# Shaping a minibinder for a DUF4429 protein

A phenylalanine near the start of the target chain sits in a loop, with several binder side chains gathered around it. The target is a DUF4429 domain-containing protein from Erysipelotrichaceae, and the binder has 93 residues. All structures and outcomes here are computed, with no experiment behind them.

Target sequence: MFGKKKDKKYIVAGYLVNGIPEKENADLFITLQSDHIEIASNLDFKNKYCISINKITEIKNYSETEIEKIISQSAPGMIFGAATFGILGAMVGGRVKTKEKKTINNFLLIKYDDKEFVMKTTYLPSVNNFINEFFKIKPELNQPKTIEL

Starting binder: SKEKIEELREYFVALAQLINIVLGDEDVVEITEEDVKKVVKEIKKNPTEENVIKVMLEGLGYDDEEVLKKVVEEMPKYGNFRYVDRIIELVKN

Backbone model:
Amino acid sequence: MFGKKKDKKYIVAGYLVNGIPEKENADLFITLQSDHIEIASNLDFKNKYCISINKITEIKNYSETEIEKIISQSAPGMIFGAATFGILGAMVGGRVKTKEKKTINNFLLIKYDDKEFVMKTTYLPSVNNFINEFFKIKPELNQPKTIEL
Amino acid sequence: SKEKIEELREYFVALAQLINIVLGDEDVVEITEEDVKKVVKEIKKNPTEENVIKVMLEGLGYDDEEVLKKVVEEMPKYGNFRYVDRIIELVKN
């Protein structure tokens, strides 16, 4: 029986696409804190990174289908910035690690200041829970646009 | 070897975290060198992907067949075989 420490946190696991100075496709997880998102690895690096929530201007999960549409219809650099080529590479190079099955690939984008952090996510329900909890902390980012006629 | 045991421990911690995420349990897991030795012994008896997950779930305190089925179904969808396959490789060598 493994030891356990009760610590109720919202966690998203996945693989690095771009946004920190660690190796491509590094295994990582992010944890939601009250004032920041912490980025860490169990396997691939020892450094910890923090994104202050007050600097975050966008958090969104993109499906592979949404990304393909963005690529075909617009300049993906306008949405993904410096992470664009990392996303494209991750869709091709890391997409199919399970044998014959098409994997479900989603990409979590966090924009903060003029920077982007992008990870490929491994379990969609945890991503949805993380984002929903984030919007409780910073609800102004979850507001629909008001369009004047 | 000592290096192999530490590599296995890191993979077990990462896999346990993923299992907890799938199950909605966000406890932090502590895995000792003694835990690694016990888990490796059980994995060697049947070095399959399903048995790795089963042994890890037992270490986490789950012995429910429905829990095992859920985790086995969900893990491959997100490309998580990297952890399980590596554990099997390390256990066999």

Each variant edits the template, meaning the best binder so far.

## I21V/E74Q/N80Q

Problem: Is this variant predicted to strengthen or weaken binding?

Solution: To weaken it greatly. In the template, Ile21 of helix 1 rests against target Ile11 and Tyr123, while binder Glu74 and Asn80 only graze the target. The variant has no reliable placement, so contacts cannot identify the cause.

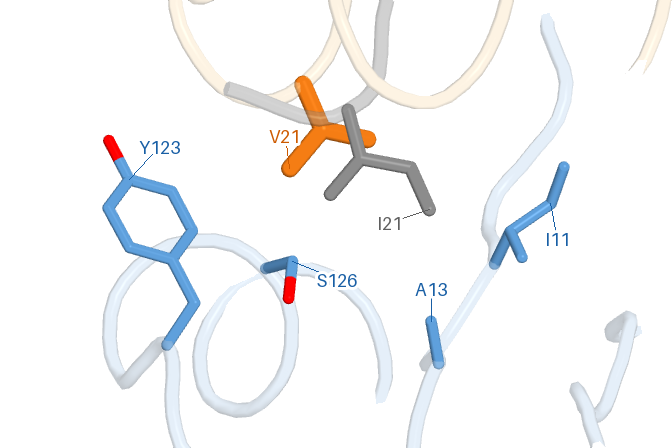
I21V near target Ile11 and Tyr123, with the old side chain gray, the new orange and target residues blue. These views use one predicted model apiece and draw its polar contacts as dashes; the text goes by what most predictions agree on, which may be fewer bonds.

## M56L/E74L/F81P

Problem: Is this variant predicted to improve on the template?

Solution: No, it is roughly equal, and the template stays. Leu56 in helix 3 covers target Phe2 as methionine does, suggesting that either hydrophobic side chain serves. Binder Leu74 and Pro81 make no lasting contact.

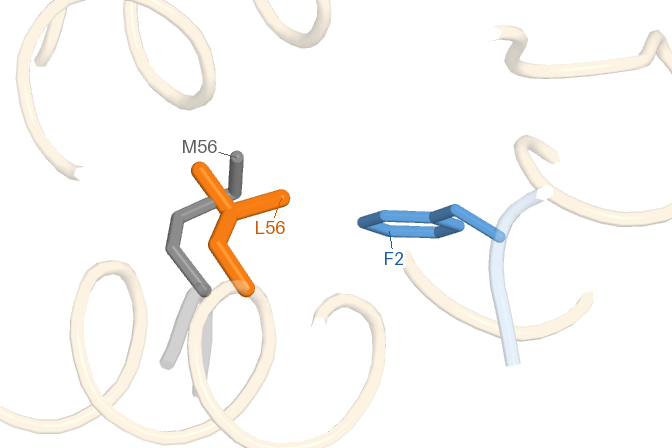
M56L beside target Phe2.

## E10K/Q17K/E26Y/P76S

Problem: Are these edits predicted to harm binding?

Solution: No, they are advantageous, and this becomes the template. Tyr26, in a binder loop, trades a hydrogen bond for broader packing against target Lys9, Tyr10 and Ile11, which may outweigh losing the salt bridge from binder Glu10 to target Lys46. Binder Lys17 keeps glutamine's contacts, and Ser76 makes no lasting ones.

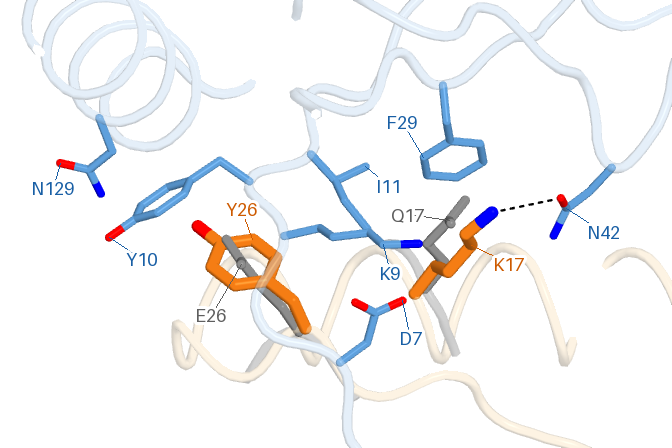
E26Y and Q17K among target Lys9, Tyr10, Ile11, Phe29 and Asn42.

## Y26M/V28T/Y83H

Problem: Is this variant expected to bind more or less avidly?

Solution: Less avidly. Binder Met26 loses target Tyr10, and His83 in helix 5 exchanges packing against target Asp27 and Phe29 for Leu43. The lost contacts may cost more than binder Thr28 gains by hydrogen bonding to target Asp7.

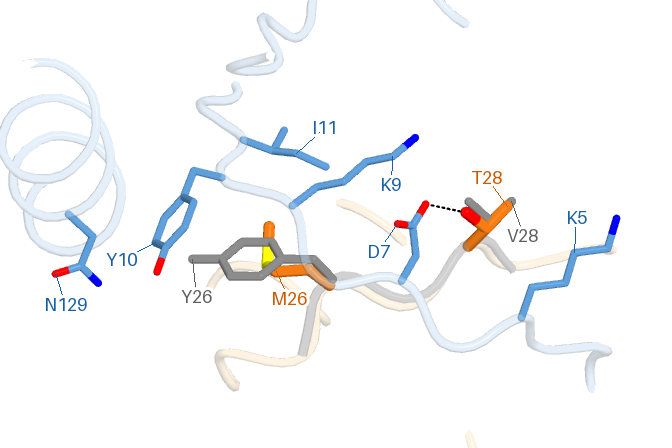
Y26M and V28T near target Lys5, Asp7, Lys9, Tyr10 and Ile11.

## A14N/I21V/N80Q

Problem: How does modelled binding compare with the template's?

Solution: It is better, and all three edits carry forward. Asn14 in helix 1 adds hydrogen bonds to target Asp27 and Asn42, polar partners that alanine's methyl cannot satisfy. Binder Val21 keeps target Ile11 and Tyr123, and Gln80 now reaches Tyr123 too. The first variant also contains I21V and N80Q, so their effect seems to depend on the accompanying residues.

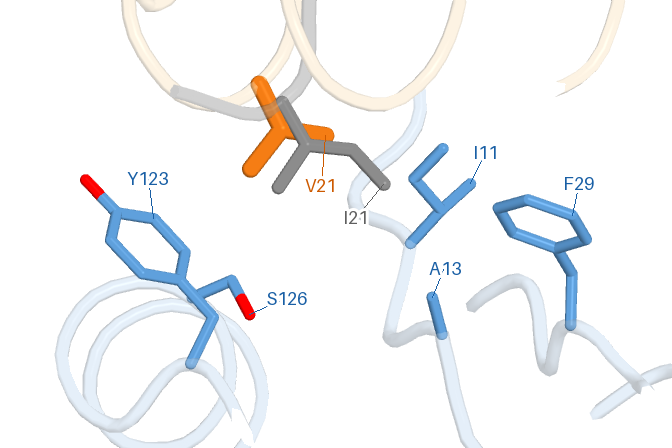
I21V near target Ile11, Phe29, Tyr123 and Ser126.

## N14A/Y78H

Problem: What do these edits do to predicted affinity?

Solution: They lower it. Binder Ala14 gives up asparagine's hydrogen bonds. In helix 4, His78 stays against target Tyr123 and gains hydrogen bonds, but loses target Pro125. Either edit could be responsible.

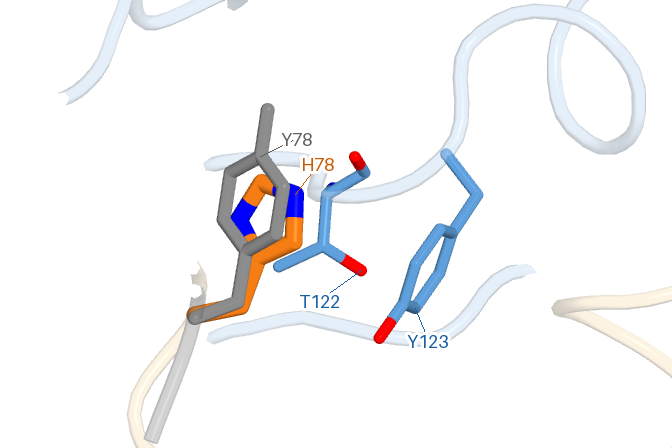
Y78H near target Thr122 and Tyr123, with the old binder overlaid on the new pose.

## K10Q/G59V

Problem: Does predicted binding strengthen or weaken?

Solution: It weakens. Binder Gln10 only brushes target Asn42 and Leu43, both of which lysine engages. In helix 3, Val59 loses glycine's backbone hydrogen bond to target Phe2, perhaps because a branched side chain hinders close approach.

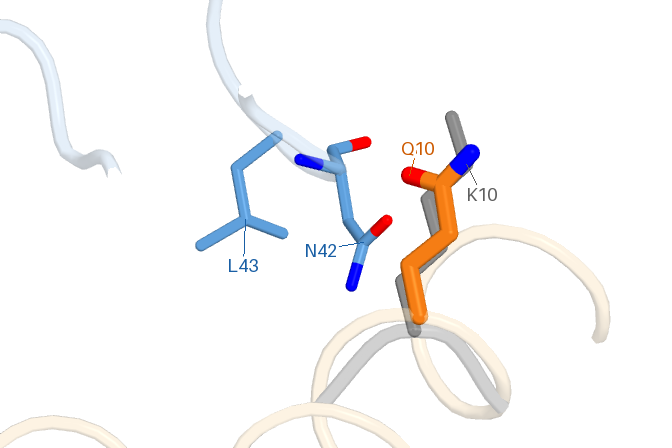
K10Q beside target Asn42 and Leu43.

## G24Q/Y83L

Problem: Is this variant a predicted improvement?

Solution: Yes, and it becomes the template. Gln24 gives a binder loop a new contact with target Pro125. Binder Leu83 trades tyrosine's hydrogen bond to target Asp27 for hydrophobic contact with Leu43, while binder Lys10 and Tyr11 gain target Phe45. The added nonpolar contact plausibly helps, though neither edit is tested alone.

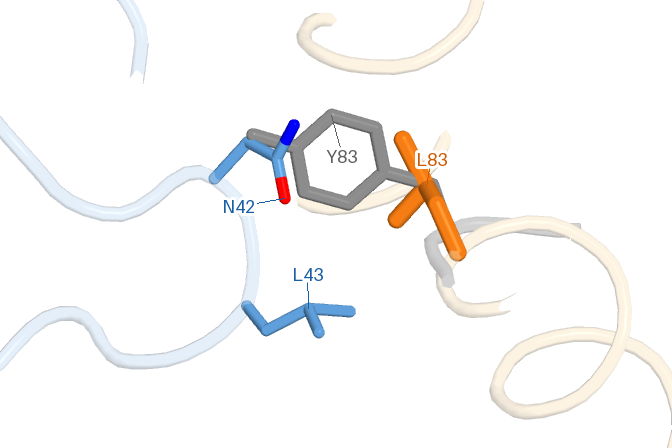
Y83L near target Asn42 and Leu43, with the old binder overlaid on the new pose.

## V21A/Y26K/L60V

Problem: Are these edits deleterious to predicted binding?

Solution: Yes, severely. Binder Ala21 appears too short to fill the space by target Ile11 and Tyr123, and binder Lys26 loses tyrosine's packing and hydrogen bond with target Asn129. Binder Val60 still meets target Phe2, but binder Val29 no longer does.

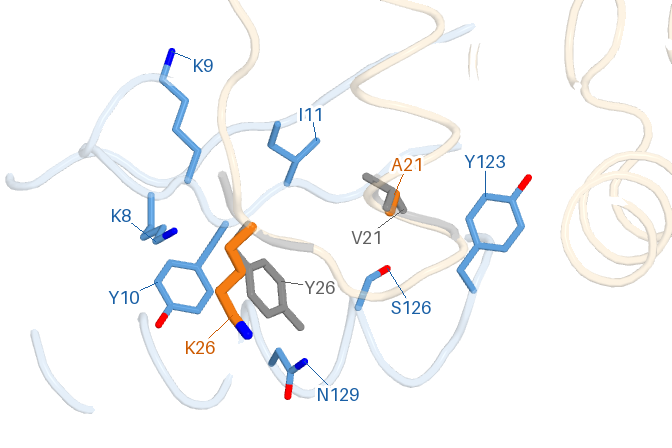
Y26K and V21A among target Lys8, Tyr10, Ile11, Tyr123 and Asn129.

## M75E/Y78I

Problem: Should this variant bind more or less avidly, by prediction?

Solution: Far less avidly. Binder Ile78 keeps target Tyr123 but loses Thr122 and a backbone hydrogen bond with target Tyr15; a branched chain may fit poorly where a flat ring lies. Binder Glu75 loses methionine's faint contact with target Tyr123.

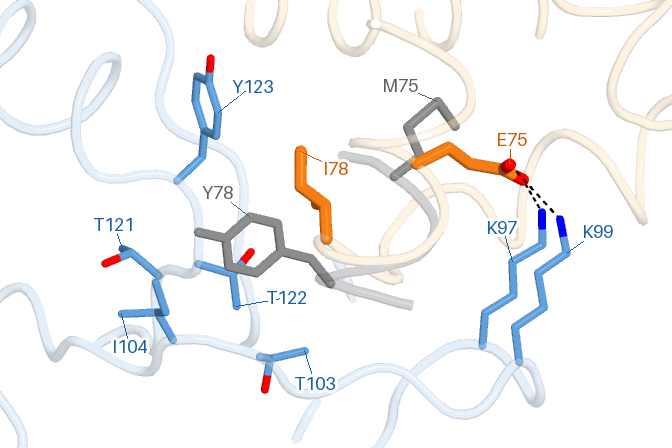
Y78I and M75E near target Thr103, Ile104, Thr122 and Tyr123.

## L18Q/Q24N/Y26D/E58V

Problem: How does computed binding compare with the template's?

Solution: It is worse. Polar Gln18 in helix 1 loses target Tyr123. Binder Asp26 forms a salt bridge with target Lys8 but abandons Tyr10 and Asn129. That bridge and a hydrogen bond from binder Asn24 to target Asn129 apparently cannot replace the lost packing. Binder position 58 remains peripheral.

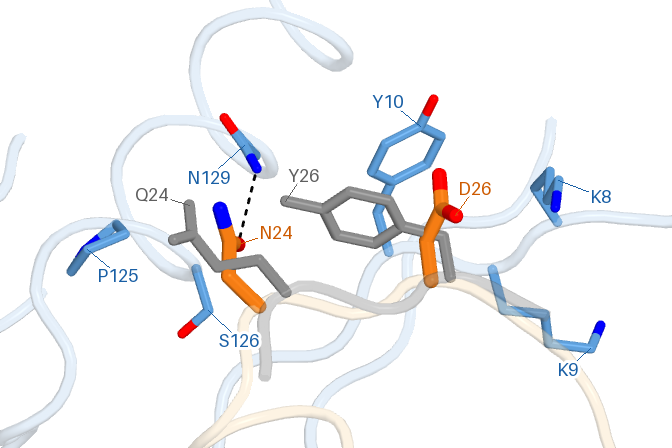
Y26D and Q24N near target Lys8, Tyr10, Pro125 and Asn129.

## D25E/G61A/Y78D/L83Y

Problem: What happens to predicted affinity?

Solution: It falls sharply. Small, charged Asp78 on the binder loses target Tyr123 and Tyr15. Binder Tyr83 regains target Asp27, but binder Lys10 and Tyr11 let go of target Phe45. In the binder's loops, Glu25 makes no lasting contact and Ala61 meets target Met1.

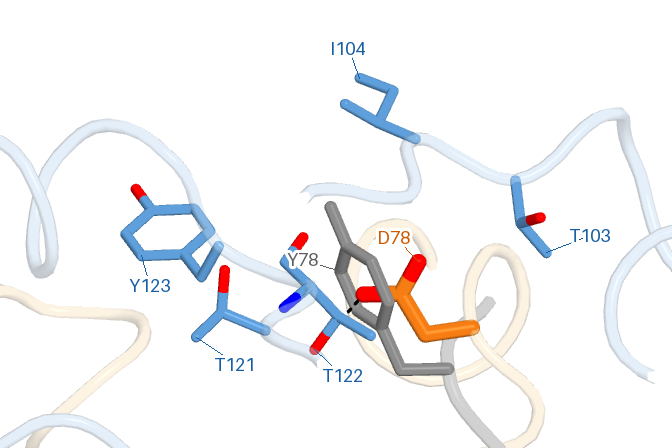
Y78D near target Thr122 and Tyr123.

## E49R/Y78F

Problem: Do these edits strengthen or weaken modelled binding?

Solution: Neither; it stays about the same, and the template is kept. Binder Phe78 preserves tyrosine's contacts with target Tyr15, Thr122 and Tyr123, suggesting that the hydroxyl is dispensable. Binder position 49 has no lasting contact with either charge.

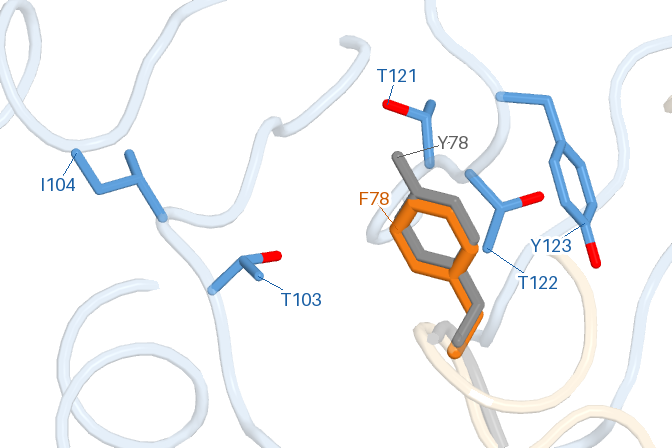
Y78F near target Thr122 and Tyr123.

## Y78L/R82N

Problem: Is this variant predicted to be an improvement?

Solution: No, a step backward. Binder Leu78 still touches target Thr122 and Tyr123 but loses the hydrogen bond with Tyr15. In helix 5, short, neutral Asn82 reduces arginine's salt bridge with target Asp27 to a hydrogen bond and no longer reaches target Asn25 or Leu43.

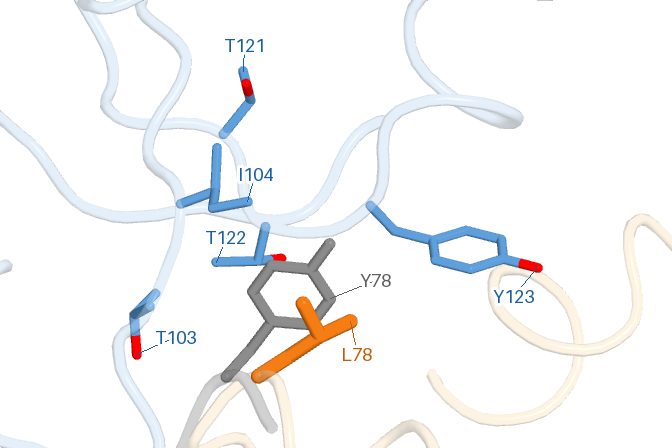
Y78L near target Thr122 and Tyr123.

## K17F/E30Q/K77R/L83K

Problem: Are these edits expected to harm binding?

Solution: Yes, greatly, and the pose shifts. Binder Gln30 loses the salt bridge to target Lys5. Binder Lys83 leaves target Leu43 to pair with Asp27, and binder contacts with target Phe45 disappear. Binder Phe17 keeps lysine's partners and Arg77 gains target Ile104, but the shift makes blame hard to assign.

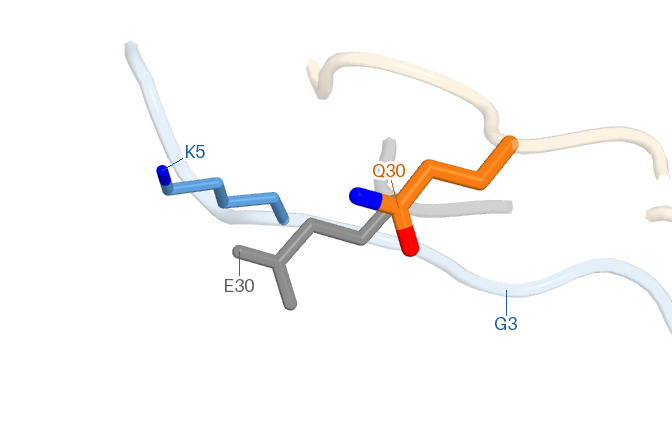
E30Q beside target Gly3 and Lys5.

## What this target wants

The best design carries E10K/A14N/Q17K/I21V/G24Q/E26Y/P76S/N80Q/Y83L. It is predicted to bind far better than the starting binder, with a confidently modelled interface.

Final binder: SKEKIEELRKYFVNLAKLINVVLQDYDVVEITEEDVKKVVKEIKKNPTEENVIKVMLEGLGYDDEEVLKKVVEEMSKYGQFRLVDRIIELVKN

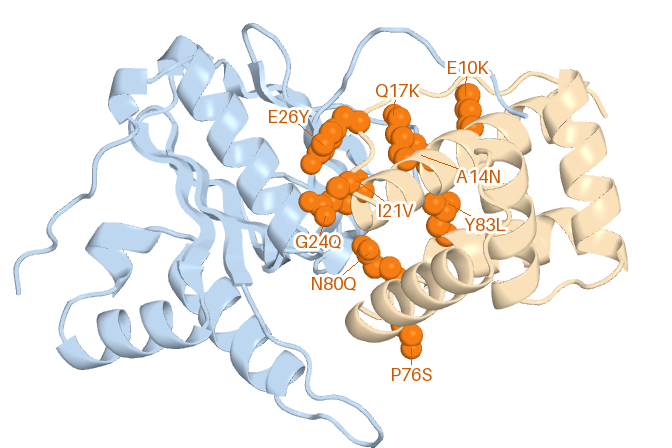
The final complex, with the target pale blue, the binder pale orange and side chains that differ from the start as orange spheres.

Because edits come in groups, single-position preferences are inferences. The predictions favor a hydrophobic cradle for target Phe2, built from binder Val29, Ile31, Val39, Leu60 and methionine or leucine at 56, with Gly59 supplying a backbone hydrogen bond. Around target Tyr123, they favor binder Leu18, Val21 and Val22, plus tyrosine or phenylalanine at 78. Binder Tyr26 spans target Lys8, Tyr10 and Asn129, while binder Tyr11 and Leu83 cover target Leu43.

The favored polar residues have nearby partners: binder Asn14 with target Asn42, binder Glu30 with target Lys5, and binder Arg82 with target Asp27. The predictions argue against replacing the binder's ring at 26, putting smaller or nonaromatic residues at 78, shrinking 21 to alanine, crowding 59, or trading nonpolar packing for a new salt bridge.